# Side-chain variants of a nanobody designed against tRNA pseudouridine synthase A

The target was tRNA pseudouridine synthase A from Chloroflexota.

Target sequence: MTSLSGSVVMKVASIIEYDGSKYHGFQYQMELSTIQGELENSIEKLTGEKVRVSGAGRTDAGVHASGQVITFNLKSTADFTSIAGGINHYLPDDIALKSTYRVEDMFDPRRDAVSRIYRYKIWNSSVRTPLMRGVTAQIRGDLDLLEMKKGADIYLGAHDFAKFSSPLSMDGASTVRRIISSVISQKGNIIEYRVEGNAFLPHQVRRMVGALVDVGRKMISTEDLTRMIDCNSDKIAHSVPPQGLNLEEVRYDGFPPLKQNLSCLA

Starting nanobody, numbered sequentially along the chain: EVQLVESGGGLVQPGGSLTLSCAASGFTFTNAQMAWYRQAPGKKRELVAGIGLFGNTNYMDSVKGRFTISRDNAKNSVYLQMNSLRAEDTAVYYCAALGAADVDTEYWGQGTLVTVSS

Predicted structure:
Amino acid sequence: MTSLSGSVVMKVASIIEYDGSKYHGFQYQMELSTIQGELENSIEKLTGEKVRVSGAGRTDAGVHASGQVITFNLKSTADFTSIAGGINHYLPDDIALKSTYRVEDMFDPRRDAVSRIYRYKIWNSSVRTPLMRGVTAQIRGDLDLLEMKKGADIYLGAHDFAKFSSPLSMDGASTVRRIISSVISQKGNIIEYRVEGNAFLPHQVRRMVGALVDVGRKMISTEDLTRMIDCNSDKIAHSVPPQGLNLEEVRYDGFPPLKQNLSCLA
Amino acid sequence: EVQLVESGGGLVQPGGSLTLSCAASGFTFTNAQMAWYRQAPGKKRELVAGIGLFGNTNYMDSVKGRFTISRDNAKNSVYLQMNSLRAEDTAVYYCAALGAADVDTEYWGQGTLVTVSS
Repeated sequence: MTSLSGSVVMKVASIIEYDGSKYHGFQYQMELSTIQGELENSIEKLTGEKVRVSGAGRTDAGVHASGQVITFNLKSTADFTSIAGGINHYLPDDIALKSTYRVEDMFDPRRDAVSRIYRYKIWNSSVRTPLMRGVTAQIRGDLDLLEMKKGADIYLGAHDFAKFSSPLSMDGASTVRRIISSVISQKGNIIEYRVEGNAFLPHQVRRMVGALVDVGRKMISTEDLTRMIDCNSDKIAHSVPPQGLNLEEVRYDGFPPLKQNLSCLA
Repeated sequence: EVQLVESGGGLVQPGGSLTLSCAASGFTFTNAQMAWYRQAPGKKRELVAGIGLFGNTNYMDSVKGRFTISRDNAKNSVYLQMNSLRAEDTAVYYCAALGAADVDTEYWGQGTLVTVSS
């Protein structure tokens, strides 16, 4: 953070948007296109500095975000009011910094987050949707919306979500997560699930939606769903396609700062 | 017009009880997830308790066993029974609704002040 050579290092935070369809997730992976990799490359092209970008959430391959929060450190020789515009110049068209702020050195986008909001969009029709195909998952057949709403209600509160996680085990970390809000709505052929939680396990939201779809198809009951979140069932929730998922917002106490020195896209 | 009107706040001694009420109008109450939030001076607004369409609940850890959220769909009302009150419970309490018209819209009341003091 602060250099012993007398250079001042500043921490920058940005709210970013990306279409995840062409990427192998947020997290850097050698020889694969990732959101983190594109961000780091574009920052290096602008500034000449090799930086590590940290994100509030590691979105899976193909998952979108309209409100991911990232940080990186820069030497304080740049006019940071123009940094976002410069980085956006080098970024591919499917990734953008929406707003950029100077933050305290101790700000951590993952640890300091109070909650995350995800939205999942289902196109519920036998006829495909070319215009929405990149941001929805098509589910054919009738879905019992009332039962799905009951299922969404069951998720509220603190539960052990082990049955809604990637098969890869946690390294001893808790699988208990708190769901703050859990709401299903429908407009036309689009069914939306919006969920706010303190944090989520890998694949958790997509598997929560998978179980709600199974409820809607009457393949499992809401009683079955209750047993899954109490870990009284052998069933493991199936994942739904990633393109239906958007990391919509990450909420903090005191970020973004109140309106002073906001750097918007140029 | 969506309206959420809180009542029942006031001054109470430590160990005392209060019941907060929130009367809702202007939307289909049975479609909304309801919640109570609170904000103490100089602190962030925090979720206290939430209740889903079908009665499932979420409580912050510090209020579990002391606070009870409930809803009465016939009266379009949500309640917070607060028992064993502590000085740290002093805050403005806000009623909130999510999903009243669609999943994007969060509606908030004006708040009611709860003061726990000798």

All structures and outcomes described here were predicted rather than measured, and real binding may differ.

## 1. Q33L

In the starting design, the initial reference, CDR1 residue Gln33 lay against target Leu156 and Ser181 and hydrogen-bonded to the backbone of Ile180 and Ser182. With Q33L, predicted binding was greatly weakened, and the nanobody could not be placed reliably. Leucine's side chain cannot form those hydrogen bonds, which probably explains the loss.

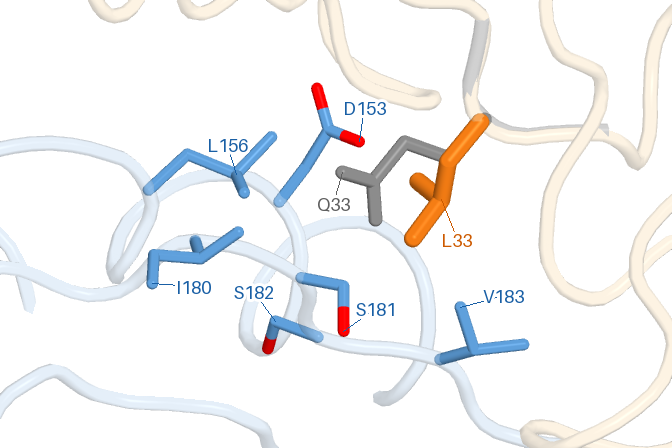
Q33L overlaid on the reference pose, with the old side chain gray, the new one orange and target residues, including Ile180 and Ser182, blue. Only one of the repeated predictions is pictured each time, with dashes for its possible hydrogen bonds; the text follows the consensus of the predictions, so the two can differ.

## 2. G52E

Gly52 in CDR2 only grazed target Asp153 and Leu156. The computed verdict on G52E was sharply reduced binding. No dependable pose emerged, perhaps because glutamate crowded a tight space and brought negative charge near Asp153.

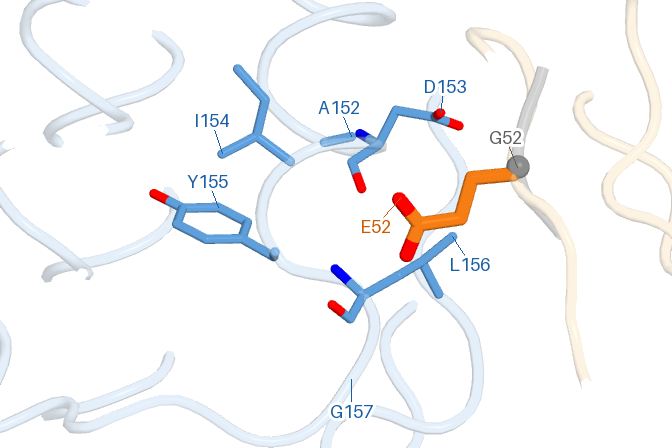
G52E overlaid on the reference pose, near target Asp153 and Leu156.

## 3. N58V

Asn58 in CDR2 rested against target Gly157 and Arg178, hydrogen-bonding to the latter. When N58V was applied, binding was predicted to strengthen greatly, and the variant became the reference. Valine lost the hydrogen bond but kept both neighbours and reached target Ile180, suggesting that nonpolar packing was worth more here.

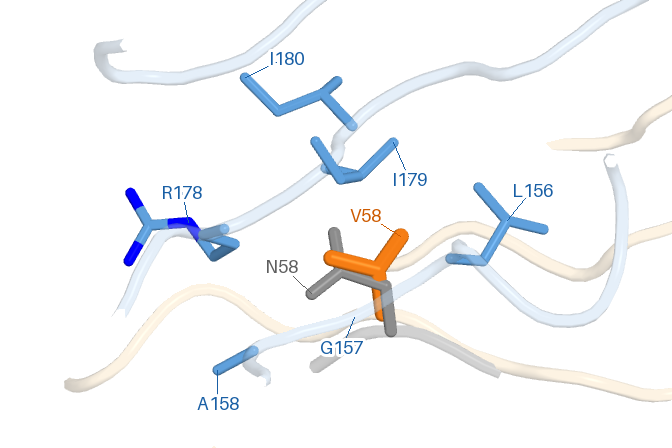
N58V beside target Gly157, Arg178 and Ile180.

## 4. L98I

Leu98 in CDR3 contacted target Val183 and Arg194. For L98I, the modelled verdict was improved binding, and the mutation was carried forward. Isoleucine only brushed those residues and Ser181, so the contacts did not explain the gain.

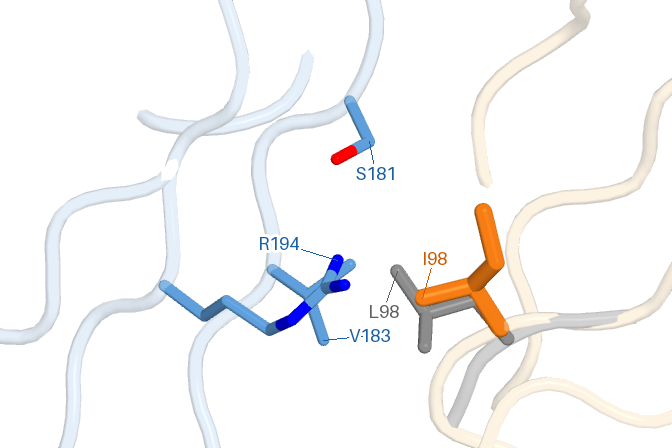
L98I beside target Ser181, Val183 and Arg194.

## 5. V58L

Binder Val58 touched target Gly157, Arg178 and Ile180. Taken alone, V58L was expected to bind about as tightly as the reference, which was retained. Leucine met target Leu156 and Ile180, while binder Lys44 gained a salt bridge to target Asp253 and binder Val103 reached target Ile184. Either aliphatic side chain apparently suited this patch.

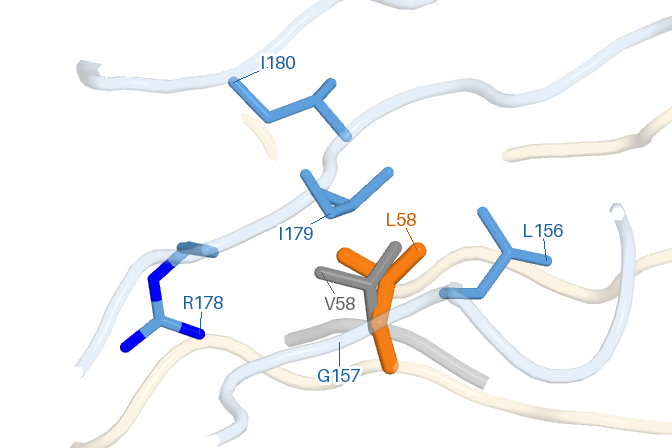
V58L beside target Leu156 and Ile180.

## 6. G99R

Gly99 in CDR3 made marginal contact with target Val183. What G99R produced was essentially unaltered predicted binding, and it was not adopted. Arginine merely skimmed target Val183 and Arg194. Binder Ala100 gained a backbone hydrogen bond to target Arg119 and packing against Val183 and Ile184, without evident net benefit.

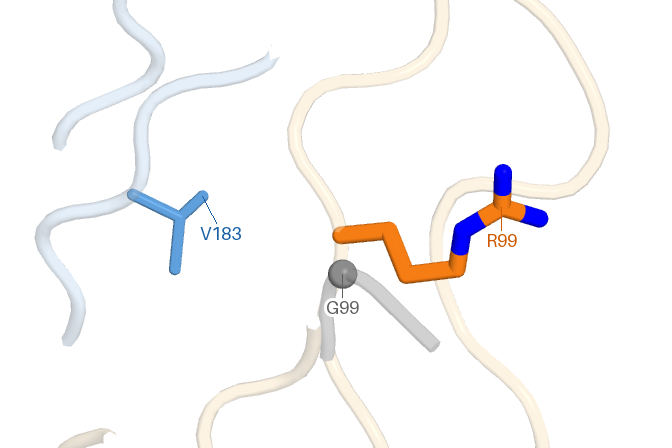
G99R beside target Val183.

## 7. I51Y

Ile51 in CDR2 scarcely reached target Leu156. With I51Y, computed binding fell far below that of the reference, and the pose became uncertain. Direct contacts did not account for this; the larger ring may have disturbed the packing that supports CDR2.

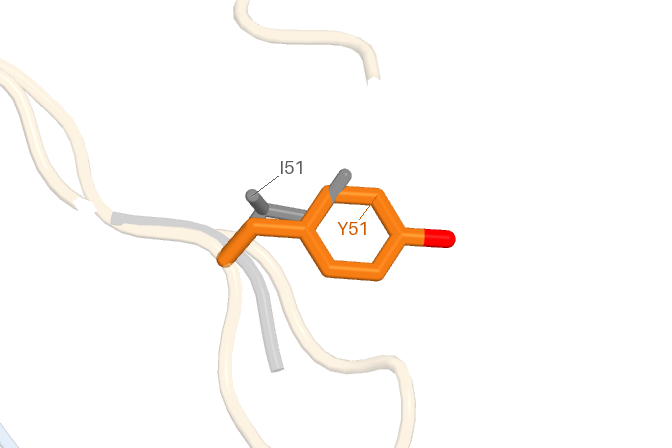
I51Y overlaid on the reference pose, with no target residue close enough to draw.

## 8. F54N

Phe54 in CDR2 lay across Leu146, Lys149, Lys150 and Asp153 of a target helix, its backbone hydrogen-bonded to Asp153. The predicted verdict on F54N was greatly reduced binding. Asparagine kept only the backbone bond. Binder Gly55 lost its bond to Asp153, and binder Gln33 traded contacts with target Ile180 and Ser181 for new ones with Asp153, Ser182 and Val183. The ring had probably anchored the loop by covering the leucine and the lysines' hydrocarbon stems.

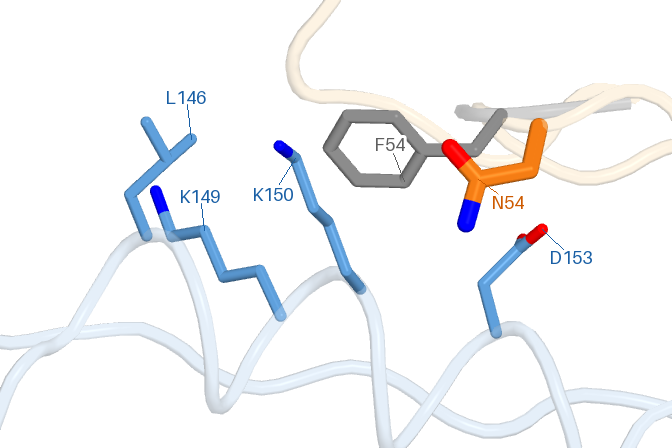
F54N beside target Leu146, Lys149, Lys150 and Asp153.

## 9. T57V

Thr57 in CDR2 lightly touched target Leu156 and Gly157. When T57V was applied, binding was expected to persist about unchanged, and the reference stood. Valine made the same faint contacts, suggesting that the hydroxyl contributed little.

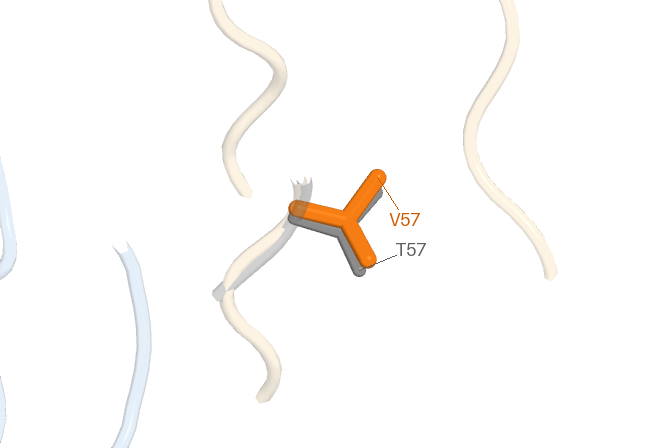
T57V, with no target residue close enough to draw.

## 10. V58N

V58N returned the starting residue to the binder position where valine met target Gly157, Arg178 and Ile180. The modelled verdict was worsened binding, so valine stayed. Asparagine recovered its hydrogen bond to Arg178 but lost Ile180, again pointing to the value of hydrophobic contact.

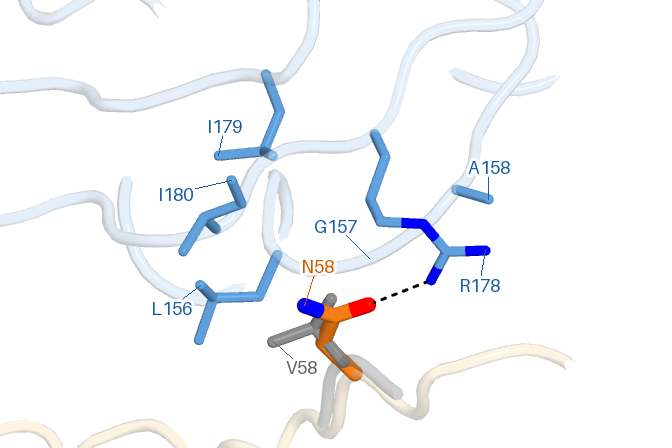
V58N beside target Gly157, Arg178 and Ile180.

## 11. F54T

Binder Phe54 covered the target helix from Leu146 to Asp153. On its own, F54T was predicted to bind less tightly than the reference. Threonine touched only Asp153, adding a side-chain hydrogen bond. Among other shifts, the backbones of binder Gly55 and Asn56 lost their bonds to Asp153, although Asn56 gained one to that residue's backbone. The new polar contacts apparently could not replace the ring's broad surface.

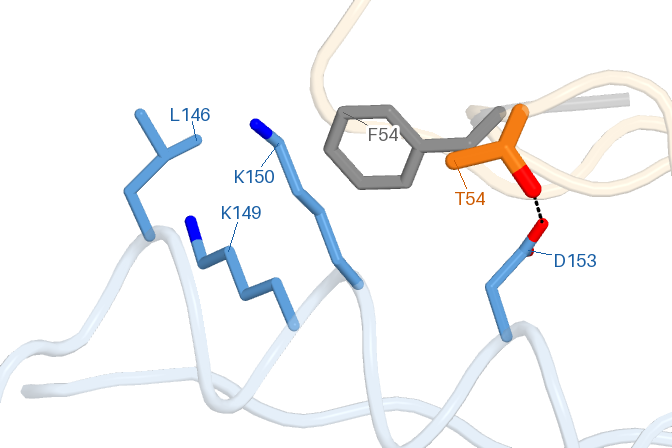
F54T beside target Leu146, Lys149, Lys150 and Asp153.

## 12. I98F

Binder Ile98 had only glancing contact with target Ser181, Val183 and Arg194. What I98F produced was much weaker computed binding. Phenylalanine made the same light contacts, leaving the loss unexplained, although its bulk may have fitted poorly at the base of CDR3.

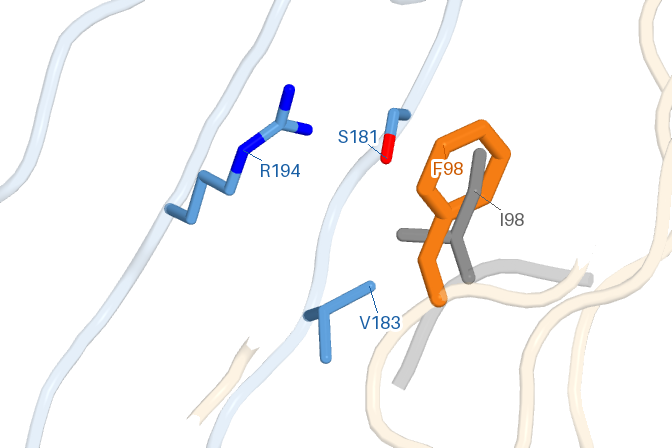
I98F beside target Ser181, Val183 and Arg194.

## 13. L53R

Leu53 in CDR2 hydrogen-bonded through its backbone to target Asp153. With L53R, predicted binding was weakened relative to the reference. Arginine preserved that bond but placed a positive charge near target Lys149, making repulsion a likely cause.

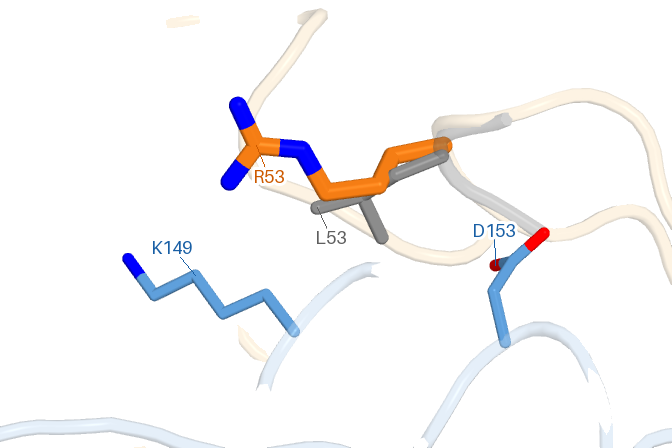
L53R beside target Lys149 and Asp153.

## 14. N56G

Asn56 in CDR2 rested on target Asp153 and Leu156, bonding to Asp153 through both backbone and side chain. The computed verdict on N56G was roughly unchanged binding, and asparagine was retained. Glycine kept only the backbone bond, which suggested that the side chain was dispensable.

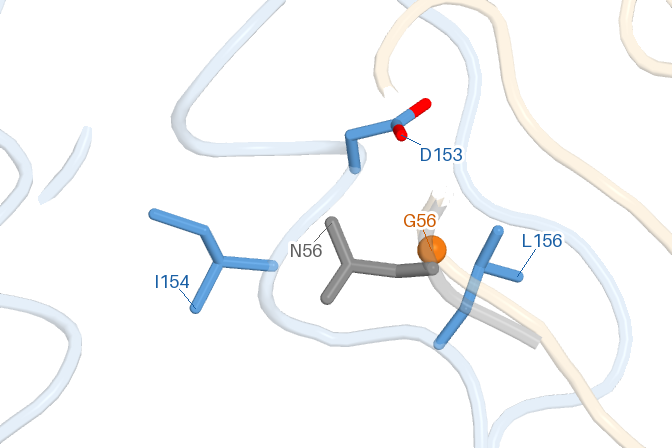
N56G beside target Asp153, Ile154 and Leu156.

## 15. F54K

The ring of binder Phe54 sat against target Leu146, Lys149, Lys150 and Asp153. When F54K was applied, binding was expected to weaken severely, and no reliable placement was obtained. Lost ring packing was again the probable cause, possibly compounded by repulsion from the target lysines.

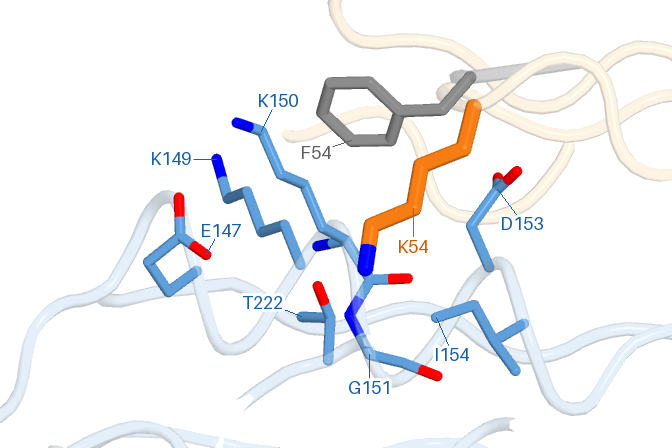
F54K overlaid on the reference pose, near target Lys149, Lys150 and Asp153.

## 16. V103L

In the reference, CDR3 residue Val103 contacted target Glu192 and Arg194. For V103L, the predicted verdict was improved binding, and this variant became the reference. Leucine kept both contacts, added target Val183 and Ser185, and formed a backbone hydrogen bond to Arg119; binder Gln33 also reached Val183. The longer side chain probably covered the target's strands more fully.

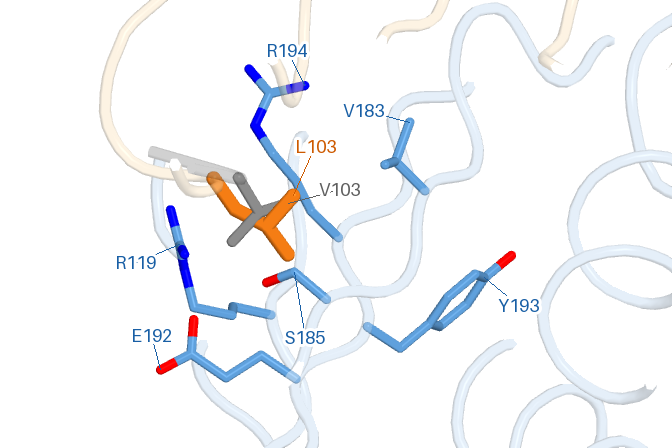
V103L beside target Arg119, Val183, Ser185, Glu192 and Arg194.

## 17. A101D

Ala101 in CDR3 had no persistent contact with the target. Taken alone, A101D was expected to bind about as tightly as the reference, and it was not kept. Aspartate likewise found no stable partner, presumably remaining exposed to solvent.

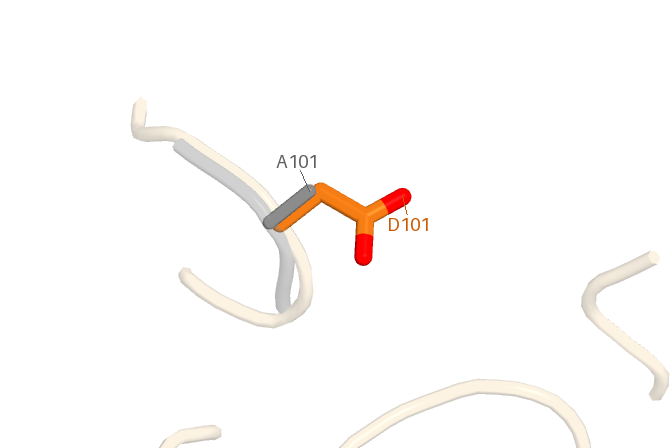
A101D, with no target residue close enough to draw.

## The final design and the target's preferences

The best design carried N58V, L98I and V103L. It was predicted to bind far better than the starting nanobody, with a confidently modelled interface.

Final sequence: EVQLVESGGGLVQPGGSLTLSCAASGFTFTNAQMAWYRQAPGKKRELVAGIGLFGNTVYMDSVKGRFTISRDNAKNSVYLQMNSLRAEDTAVYYCAAIGAADLDTEYWGQGTLVTVSS

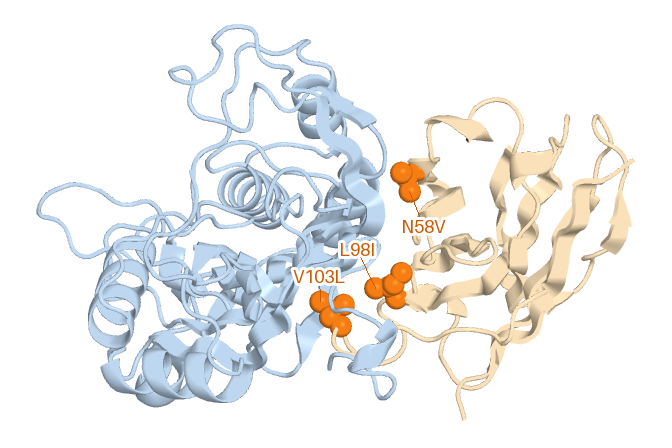
The final complex, with the target pale blue, the binder pale orange and the side chains changed by N58V, L98I and V103L as orange spheres.

The predictions favored a binder with glutamine at position 33, hydrogen-bonded to the backbone of a target strand, and phenylalanine at 54, spread over the helix around target Lys149. They also favored aliphatic side chains: valine or leucine at 58 against target Ile180, leucine at 103 across Val183 and Arg194, and, for less clear reasons, isoleucine at 98. The CDR2 backbone held target Asp153. Binder Asp61, Asp104 and Glu106 formed salt bridges with target arginines, although these positions were never varied.

The substitutions tried at binder positions 56, 57, 99 and 101 made little predicted difference. The changes to avoid were removing the polar amide at 33 or the ring at 54, replacing Gly52 with a large acidic residue, introducing aromatic bulk at 51 or 98, and placing positive charge at 53 or 54 beside the target's lysines.